Q: What surface of the target does this binder cover?

A: A helix and the loop after it, plus a neighboring stretch, on a STAS/SEC14 domain-containing protein from Sphingomonas. The patch mixes hydrophobic side chains with arginines, and a 94-residue minibinder meets it mainly through its second and third helices. All structures and binding effects here are computed and would need experimental confirmation.

Q: Each candidate mutates the parent, the best binder so far. These are the starting sequences.

Target: MYDIVFERESALLATRWHRIFTPAEVAGYARAVMRGFLEARFHPGYRLLMDMSACGPQPQDTLAAFATQFRSFPRASRIAVVTTPSPVARAQILRRMPQPYLRLFDTAAEARAWVLA

Binder: SEEERERAILGALDDPDLRAYFRIAIEGRREGDPDLARLVALNVIISFAESDDPEEKRRYLDFLRKLAKWSPEAREALLTSDNEEIREHFKDVL

A model of the two together, with the target as the first chain:
């Protein structure tokens, strides 16, 4: 349903979402990210890559739950989100994650190049 | 109450990233994973050791003291830390 990778050398937290989350899966994901972040000795100022290209738009309640969890998490210096070129999917993301250091990308390669720069 | 104590600590932390760390520890305890507080302590000890700014180091020590008084797991991490400066600082305070 999701992949979480901590690349410590580049301070990159990379995630990939494969389908729509349930509320229980949101909670499980948040716990996995929190523990992994700490175990990998990450700190505020890290780079965040979110690859959502393999899934469609998330339900509004699911996105609200993610935004709440993300708001309470240590801050990234850059956030790159990979999504389909769907205006709906892009609007969902921007409405819930308005950080000025967040950018949307069509491909993982472009996103990775930018977030690591 | 426990919630009032947690809110008081969060209110006393001016640094939003330190507040985020403390919230992780709070959520960990609530979800049956109090070990997250130990991991938070270990991460902040690293930040303390890597800092060259005395004011920043004092903020980290203040955070660790608050966390350790709230969490037995964090307290143990400080008192048994591989960092001698941390151990010496906290041996008579906690």
């Amino acid at each position: 349903m999701y992949d979480i990778v901590f690349e410590r050398e580049s301070a990159l937290l990379a995630t990939r979402w494969h389908r729509i989350f349930t509320p229980a899966e949101v909670a499980g994901y948040a716990r996995a990210v929190m523990r992994g972040f700490l175990e990998a000795r990450f700190h505020p100022g890290y780079r965040l890559l979110m690859d959502m290209s393999a899934c469609g738009p998330q339900p509004q309640d699911t996105l609200a739950a993610f935004a709440t969890q993300f708001r309470s998490f240590p801050r990234a210096s850059r956030i790159a989100v990979v999504t389909t070129p769907s205006p709906v999917a892009r609007a969902q993301i921007l409405r819930r994650m308005p950080q000025p250091y967040l950018r949307l990308f069509d491909t993982a390669a472009e996103a990775r190049a930018w977030v690591l720069a | 109450s426990e919630e009032e104590r947690e809110r008081a600590i969060l209110g006393a932390l001016d640094d939003p990233d330190l507040r985020a760390y403390f919230r992780i520890a709070i959520e960990g305890r609530r979800e049956g994973d109090p070990d997250l507080a130990r991991l938070v302590a270990l991460n902040v000890i690293i930040s303390f050791a890597e800092s060259d700014d005395p004011e920043e180091k004092r903020r980290y020590l203040d955070f660790l003291r608050k966390l350790a008084k709230w969490s037995p797991e964090a307290r143990e991490a400080l008192l048994t830390s591989d960092n001698e400066e941390i151990r010496e600082h906290f041996k008579d305070v906690l």

Does the binder bind better with L39D?

A: No, it is predicted to be far worse. In helix 3, the binder's L39 rests against target L38 and E39. Aspartate yields no reliable pose, perhaps because it puts negative charge beside a leucine and a glutamate.

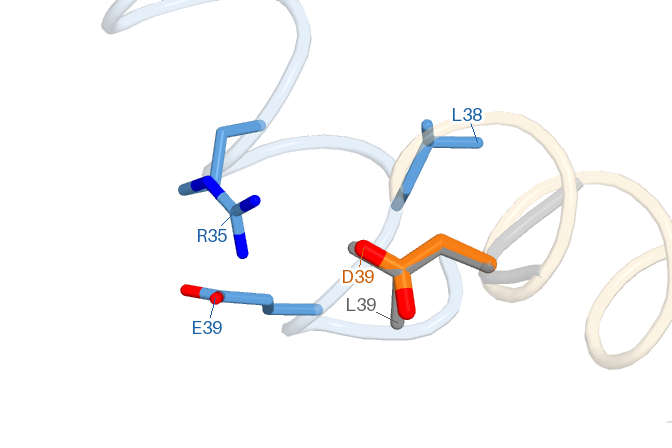
L39D near target R35, L38 and E39, laid onto the parent's pose, with the old side chain gray, the new one orange and target residues blue. Throughout, dashed lines are the polar contacts of just the one model drawn; the discussion ignores those that don't recur across predictions.

Q: Does S47D weaken the interaction?

A: No, the modelled interaction tightens greatly. Serine in helix 3 hydrogen-bonds to target H43. Aspartate keeps that bond and adds a salt bridge to target R41, which probably drives the gain, even though binder D17 loses its hold on target R75. This becomes the parent.

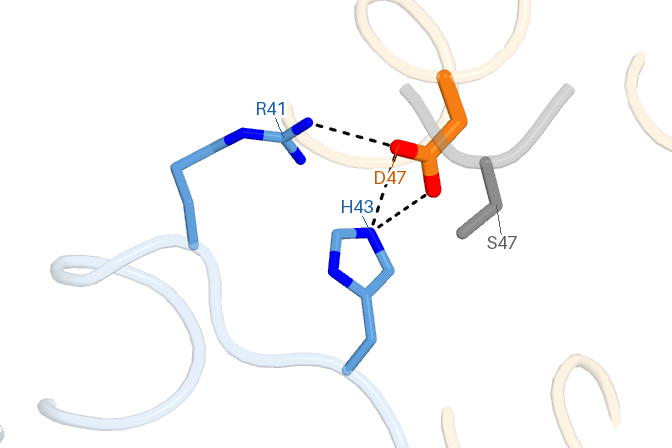
S47D with target R41 and H43.

Q: Rate Y21R as a modification.

A: Very harmful, the predictions say. This helix 2 tyrosine lies against target L38 and hydrogen-bonds to the backbone of target F42. Arginine leaves the placement uncertain; its charge plausibly suits that hydrophobic spot poorly.

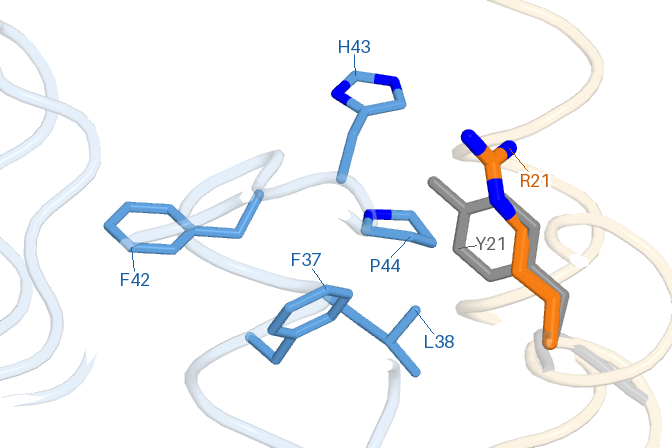
Y21R, laid onto the parent's pose, near target F37, L38, F42, H43 and P44.

Q: If I drop L39Y from the panel, would I miss a better binder?

A: No, predicted binding declines steeply. Leucine fits against target R35 and L38 in this parent, while tyrosine gives no dependable pose. The ring may be too bulky for the space.

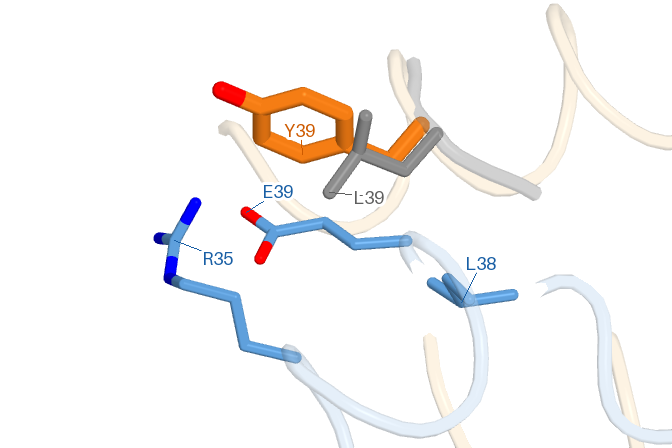
L39Y with target R35, L38 and E39.

Q: Evaluate D33Y: better, worse or equivalent?

A: A much worse binder, by prediction. D33, in the loop between helices 2 and 3, forms a salt bridge with target R35. Tyrosine cannot supply that charge, which may be why no convincing complex emerges.

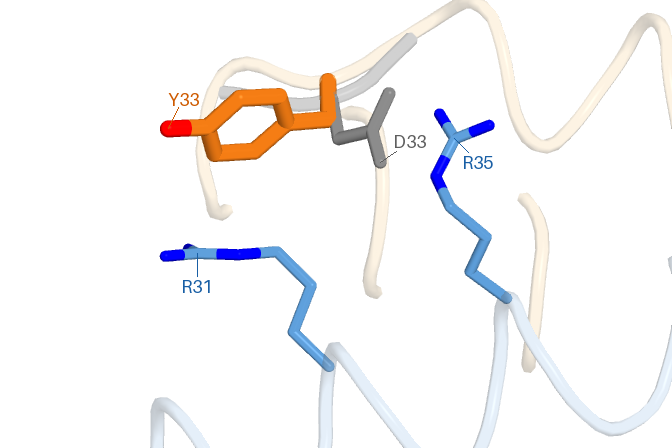
D33Y, laid onto the parent's pose, near target R31 and R35.

Q: Is binding better with E27W?

A: Yes, far better in the model. The helix 2 glutamate leans only on target M34. Tryptophan spreads across target A30, R31, M34, Q69 and S72 and hydrogen-bonds to Q69. Its broad ring seems to cover surface that glutamate leaves bare. Binder D47 loses its bond to target H43, but this is the new parent.

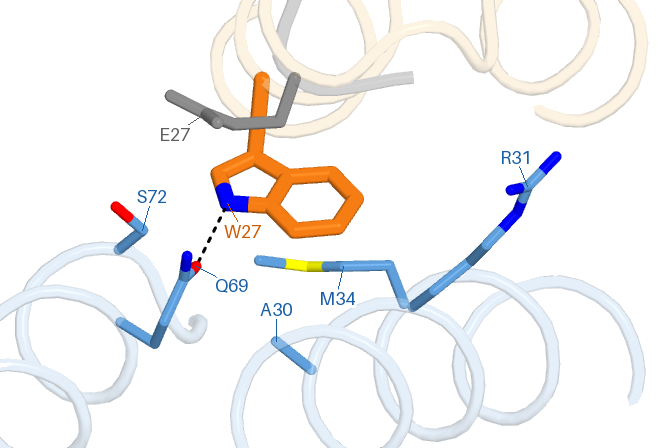
E27W with target A30, R31, M34, Q69 and S72.

Q: Does W27V weaken the interaction?

A: Yes, it is expected to. Valine retains only target M34 from the tryptophan's footprint and cannot hydrogen-bond to target Q69. Hydrophobicity without reach appears insufficient, so tryptophan stays.

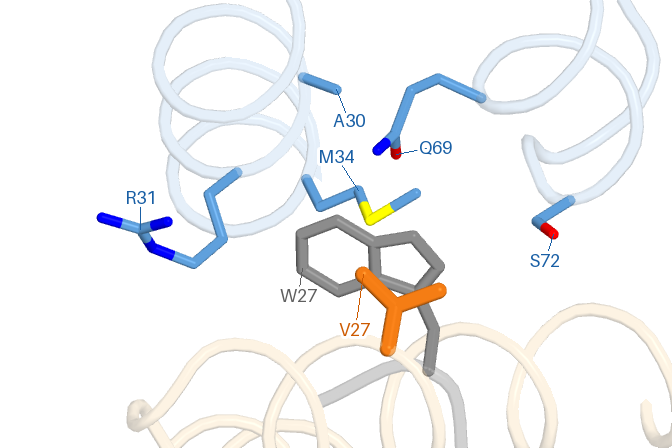
W27V with target A30, R31, M34, Q69 and S72.

Q: How would you rate N43D?

A: Most likely neutral, as computed. The helix 3 asparagine hydrogen-bonds to target R41 and the backbone of target L38. Aspartate simply rests against L38, with no salt bridge to R41. Those hydrogen bonds seem dispensable, and the parent stands.

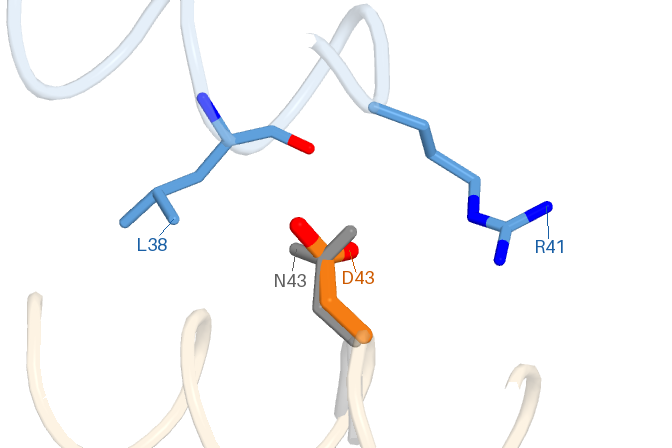
N43D with target L38 and R41.

Q: Would dropping Y21M mean missing a better binder?

A: No, its predicted binding is about the same. Tyrosine here touches target L38 and H43 and hydrogen-bonds to the latter. Methionine keeps only L38, suggesting that hydrophobic contact is the main requirement. Tyrosine remains.

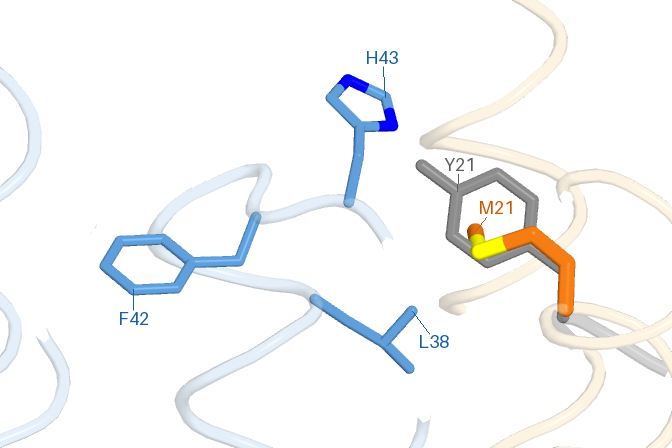
Y21M with target L38, F42 and H43.

Q: Is E31A better, worse or equivalent?

A: Equivalent in the model. This helix 2 glutamate only grazes target Q69, and alanine only grazes target R31, so little is at stake. The parent is unchanged.

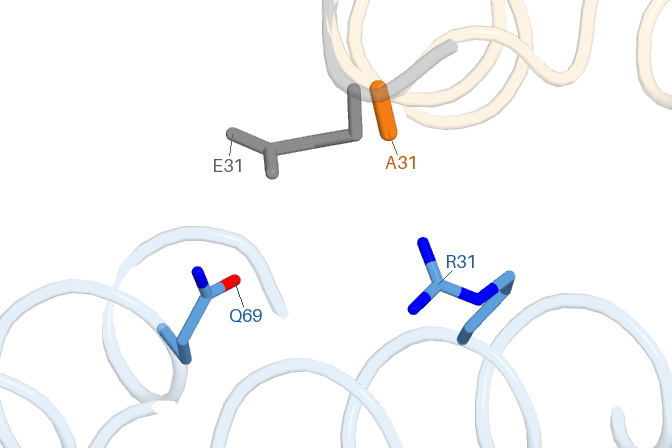
E31A with target R31 and Q69.

Q: Does the binder do better with G32L?

A: No, computed binding is about level. Neither glycine nor leucine at this loop position makes lasting contact with the target, so the added bulk seems to have nothing to grip. It isn't carried forward.

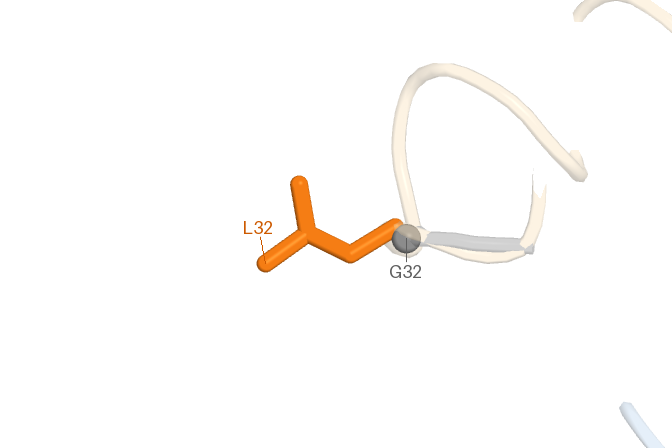
G32L, with no target residue close enough to draw.

Q: Does V40A/N43V weaken the interaction?

A: No, the predicted interaction tightens. In helix 3, alanine keeps valine's contact with target L38, while the new V43 trades asparagine's hydrogen bonds for packing against target L38 and R41. Binder L36 also gains contact with target L38, and binder Y21 with target F37. A snugger hydrophobic fit is plausible, though neither mutation can be credited alone. Both enter the parent.

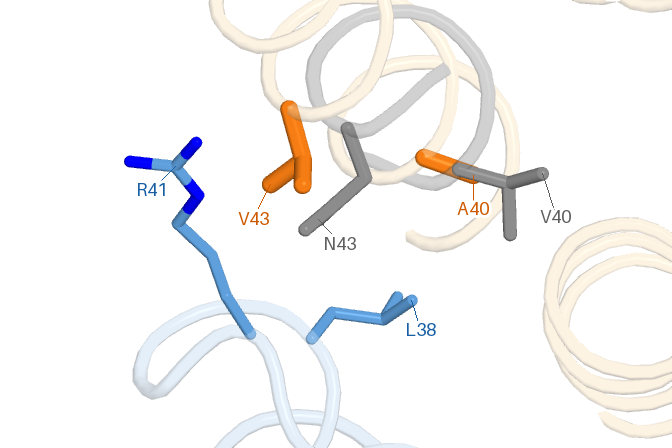
V40A/N43V with target L38 and R41.

Q: What is your rating of E50K?

A: Neutral, according to the prediction. The helix 3 glutamate forms a salt bridge with target R41, and lysine puts a like charge there instead. The contacts don't explain why this costs so little. Glutamate stays.

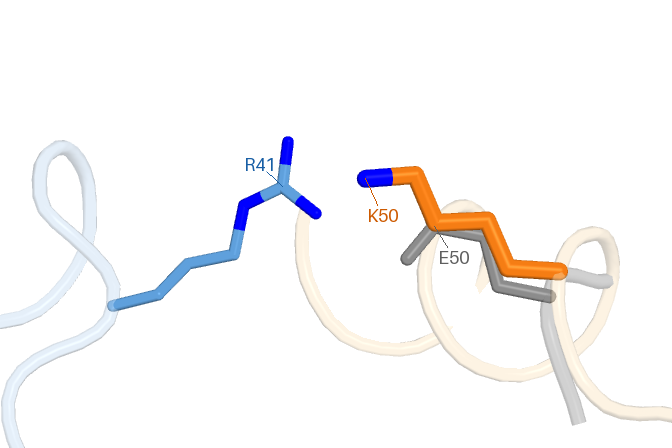
E50K with target R41.

Q: Suppose I leave out D35E. Do I miss a better binder?

A: No, it is modelled to bind much like the parent, which stays. Aspartate in helix 3 pairs with target R35, whereas the longer glutamate finds no steady partner. That salt bridge looks expendable.

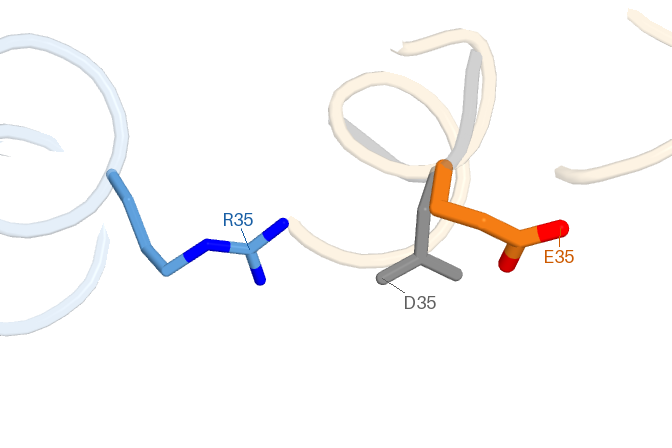
D35E with target R35.

Q: Evaluate A20T against the parent.

A: Equivalent, as predicted binding goes. Alanine in helix 2 sits against target P44 and P74, and threonine does likewise, although binder W27 slips off target Q69 and S72. There is apparently room for a slightly larger residue, but no benefit, so alanine stays.

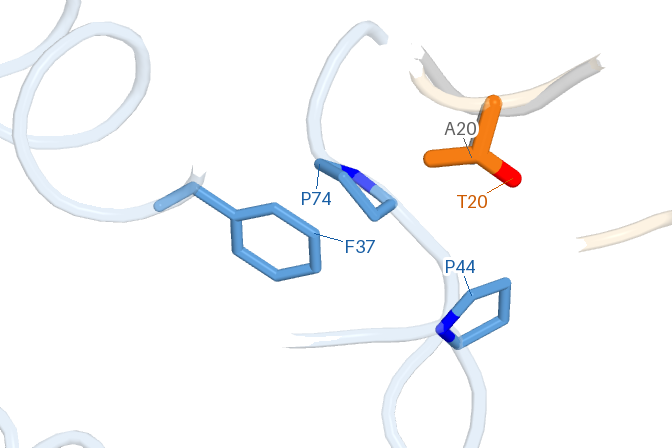
A20T with target F37, P44 and P74.

Q: Does Y21P/E50G improve binding?

A: No, it is predicted to be worse. Tyrosine contacts target F37 and L38 and hydrogen-bonds to the backbone of target F42; proline hardly reaches L38. Glycine gives up the salt bridge to target R41. Both residues can also destabilize helices. Since E50K is tolerated, proline is the likelier cause, but the pair doesn't establish that.

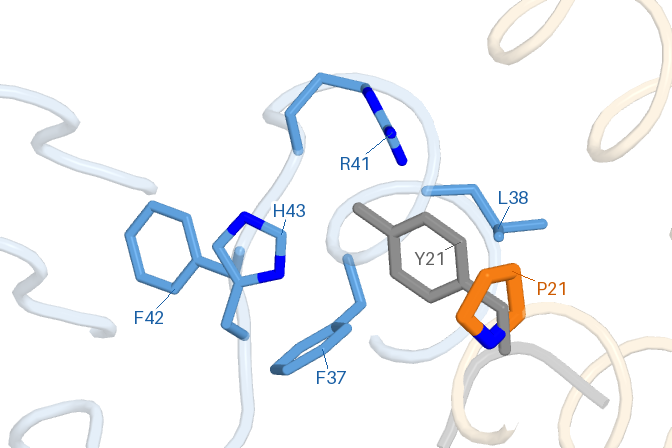
Y21P/E50G with target F37, L38, R41, F42 and H43.

Q: Does L39S weaken the interaction?

A: No, the computed interaction is essentially unaffected, and the parent keeps leucine. Serine exchanges packing on target R35, L38 and E39 for a hydrogen bond to R35. Considered alongside aspartate and tyrosine, tried on earlier parents, this suggests that avoiding negative charge and bulk matters more here than being hydrophobic.

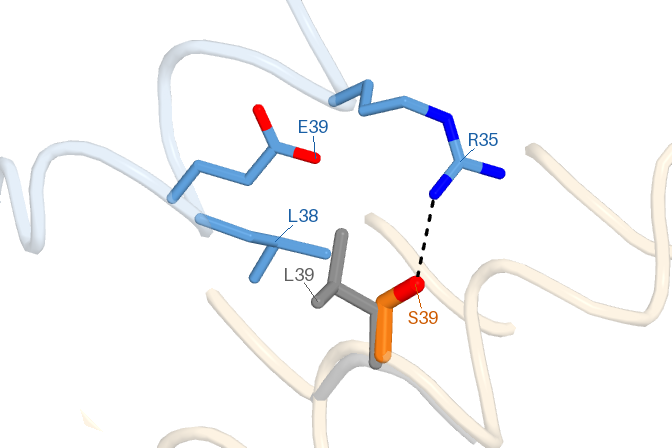
L39S with target R35, L38 and E39.

Q: How do you rate W27E?

A: Very harmful, on the prediction. Restoring glutamate removes the ring that spans target A30, R31, M34, Q69 and S72, along with its hydrogen bond, and no trustworthy pose remains. As with valine, lost coverage is the likely cause.

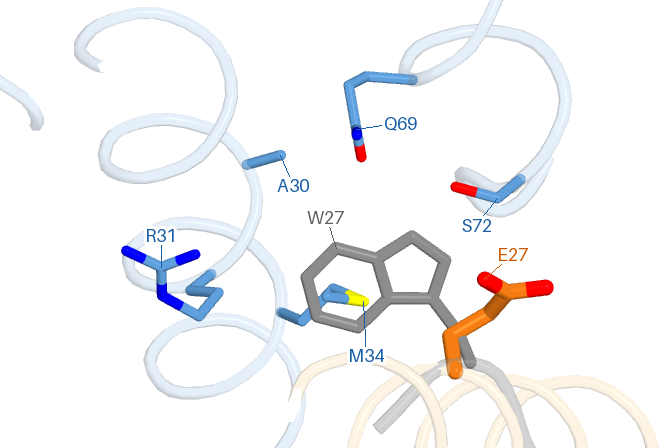
W27E with target A30, R31, M34, Q69 and S72.

Q: Which design is best overall?

A: The one carrying E27W/V40A/N43V/S47D. It has a confidently modelled interface and is predicted to bind far better than the start.

Final binder: SEEERERAILGALDDPDLRAYFRIAIWGRREGDPDLARLAALVVIIDFAESDDPEEKRRYLDFLRKLAKWSPEAREALLTSDNEEIREHFKDVL

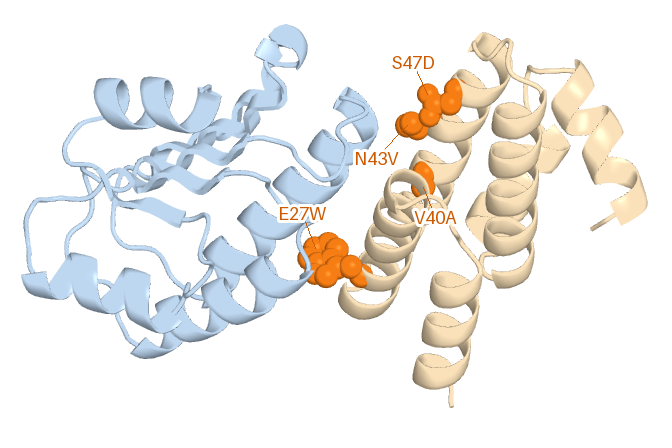
The final complex, with the target pale blue, the binder pale orange and side chains that differ from the start as orange spheres.

Q: What does this target want from a binder?

A: The predictions favor a hydrophobic center with well-placed acids around it. On the binder, position 27 wants tryptophan's broad ring, reaching from target M34 to Q69. Position 21 wants a sizeable uncharged side chain, tyrosine or methionine, against target L38. Binder A40 and V43 together suit that same leucine, and binder I24, never varied, lies against target M34, F37, L38 and P74. Position 39 accepts leucine or serine.

Aspartates are favored at binder 47, facing target R41, and at binder 33, facing target R31 and R35. The salt bridges from binder 35 and 50 seem to matter less, and the changes at binder 20, 31 and 32 offer no predicted gain.

The predictions argue against valine or glutamate at binder 27, arginine at 21, tyrosine at 33, aspartate or tyrosine at 39, and proline at 21 combined with glycine at 50.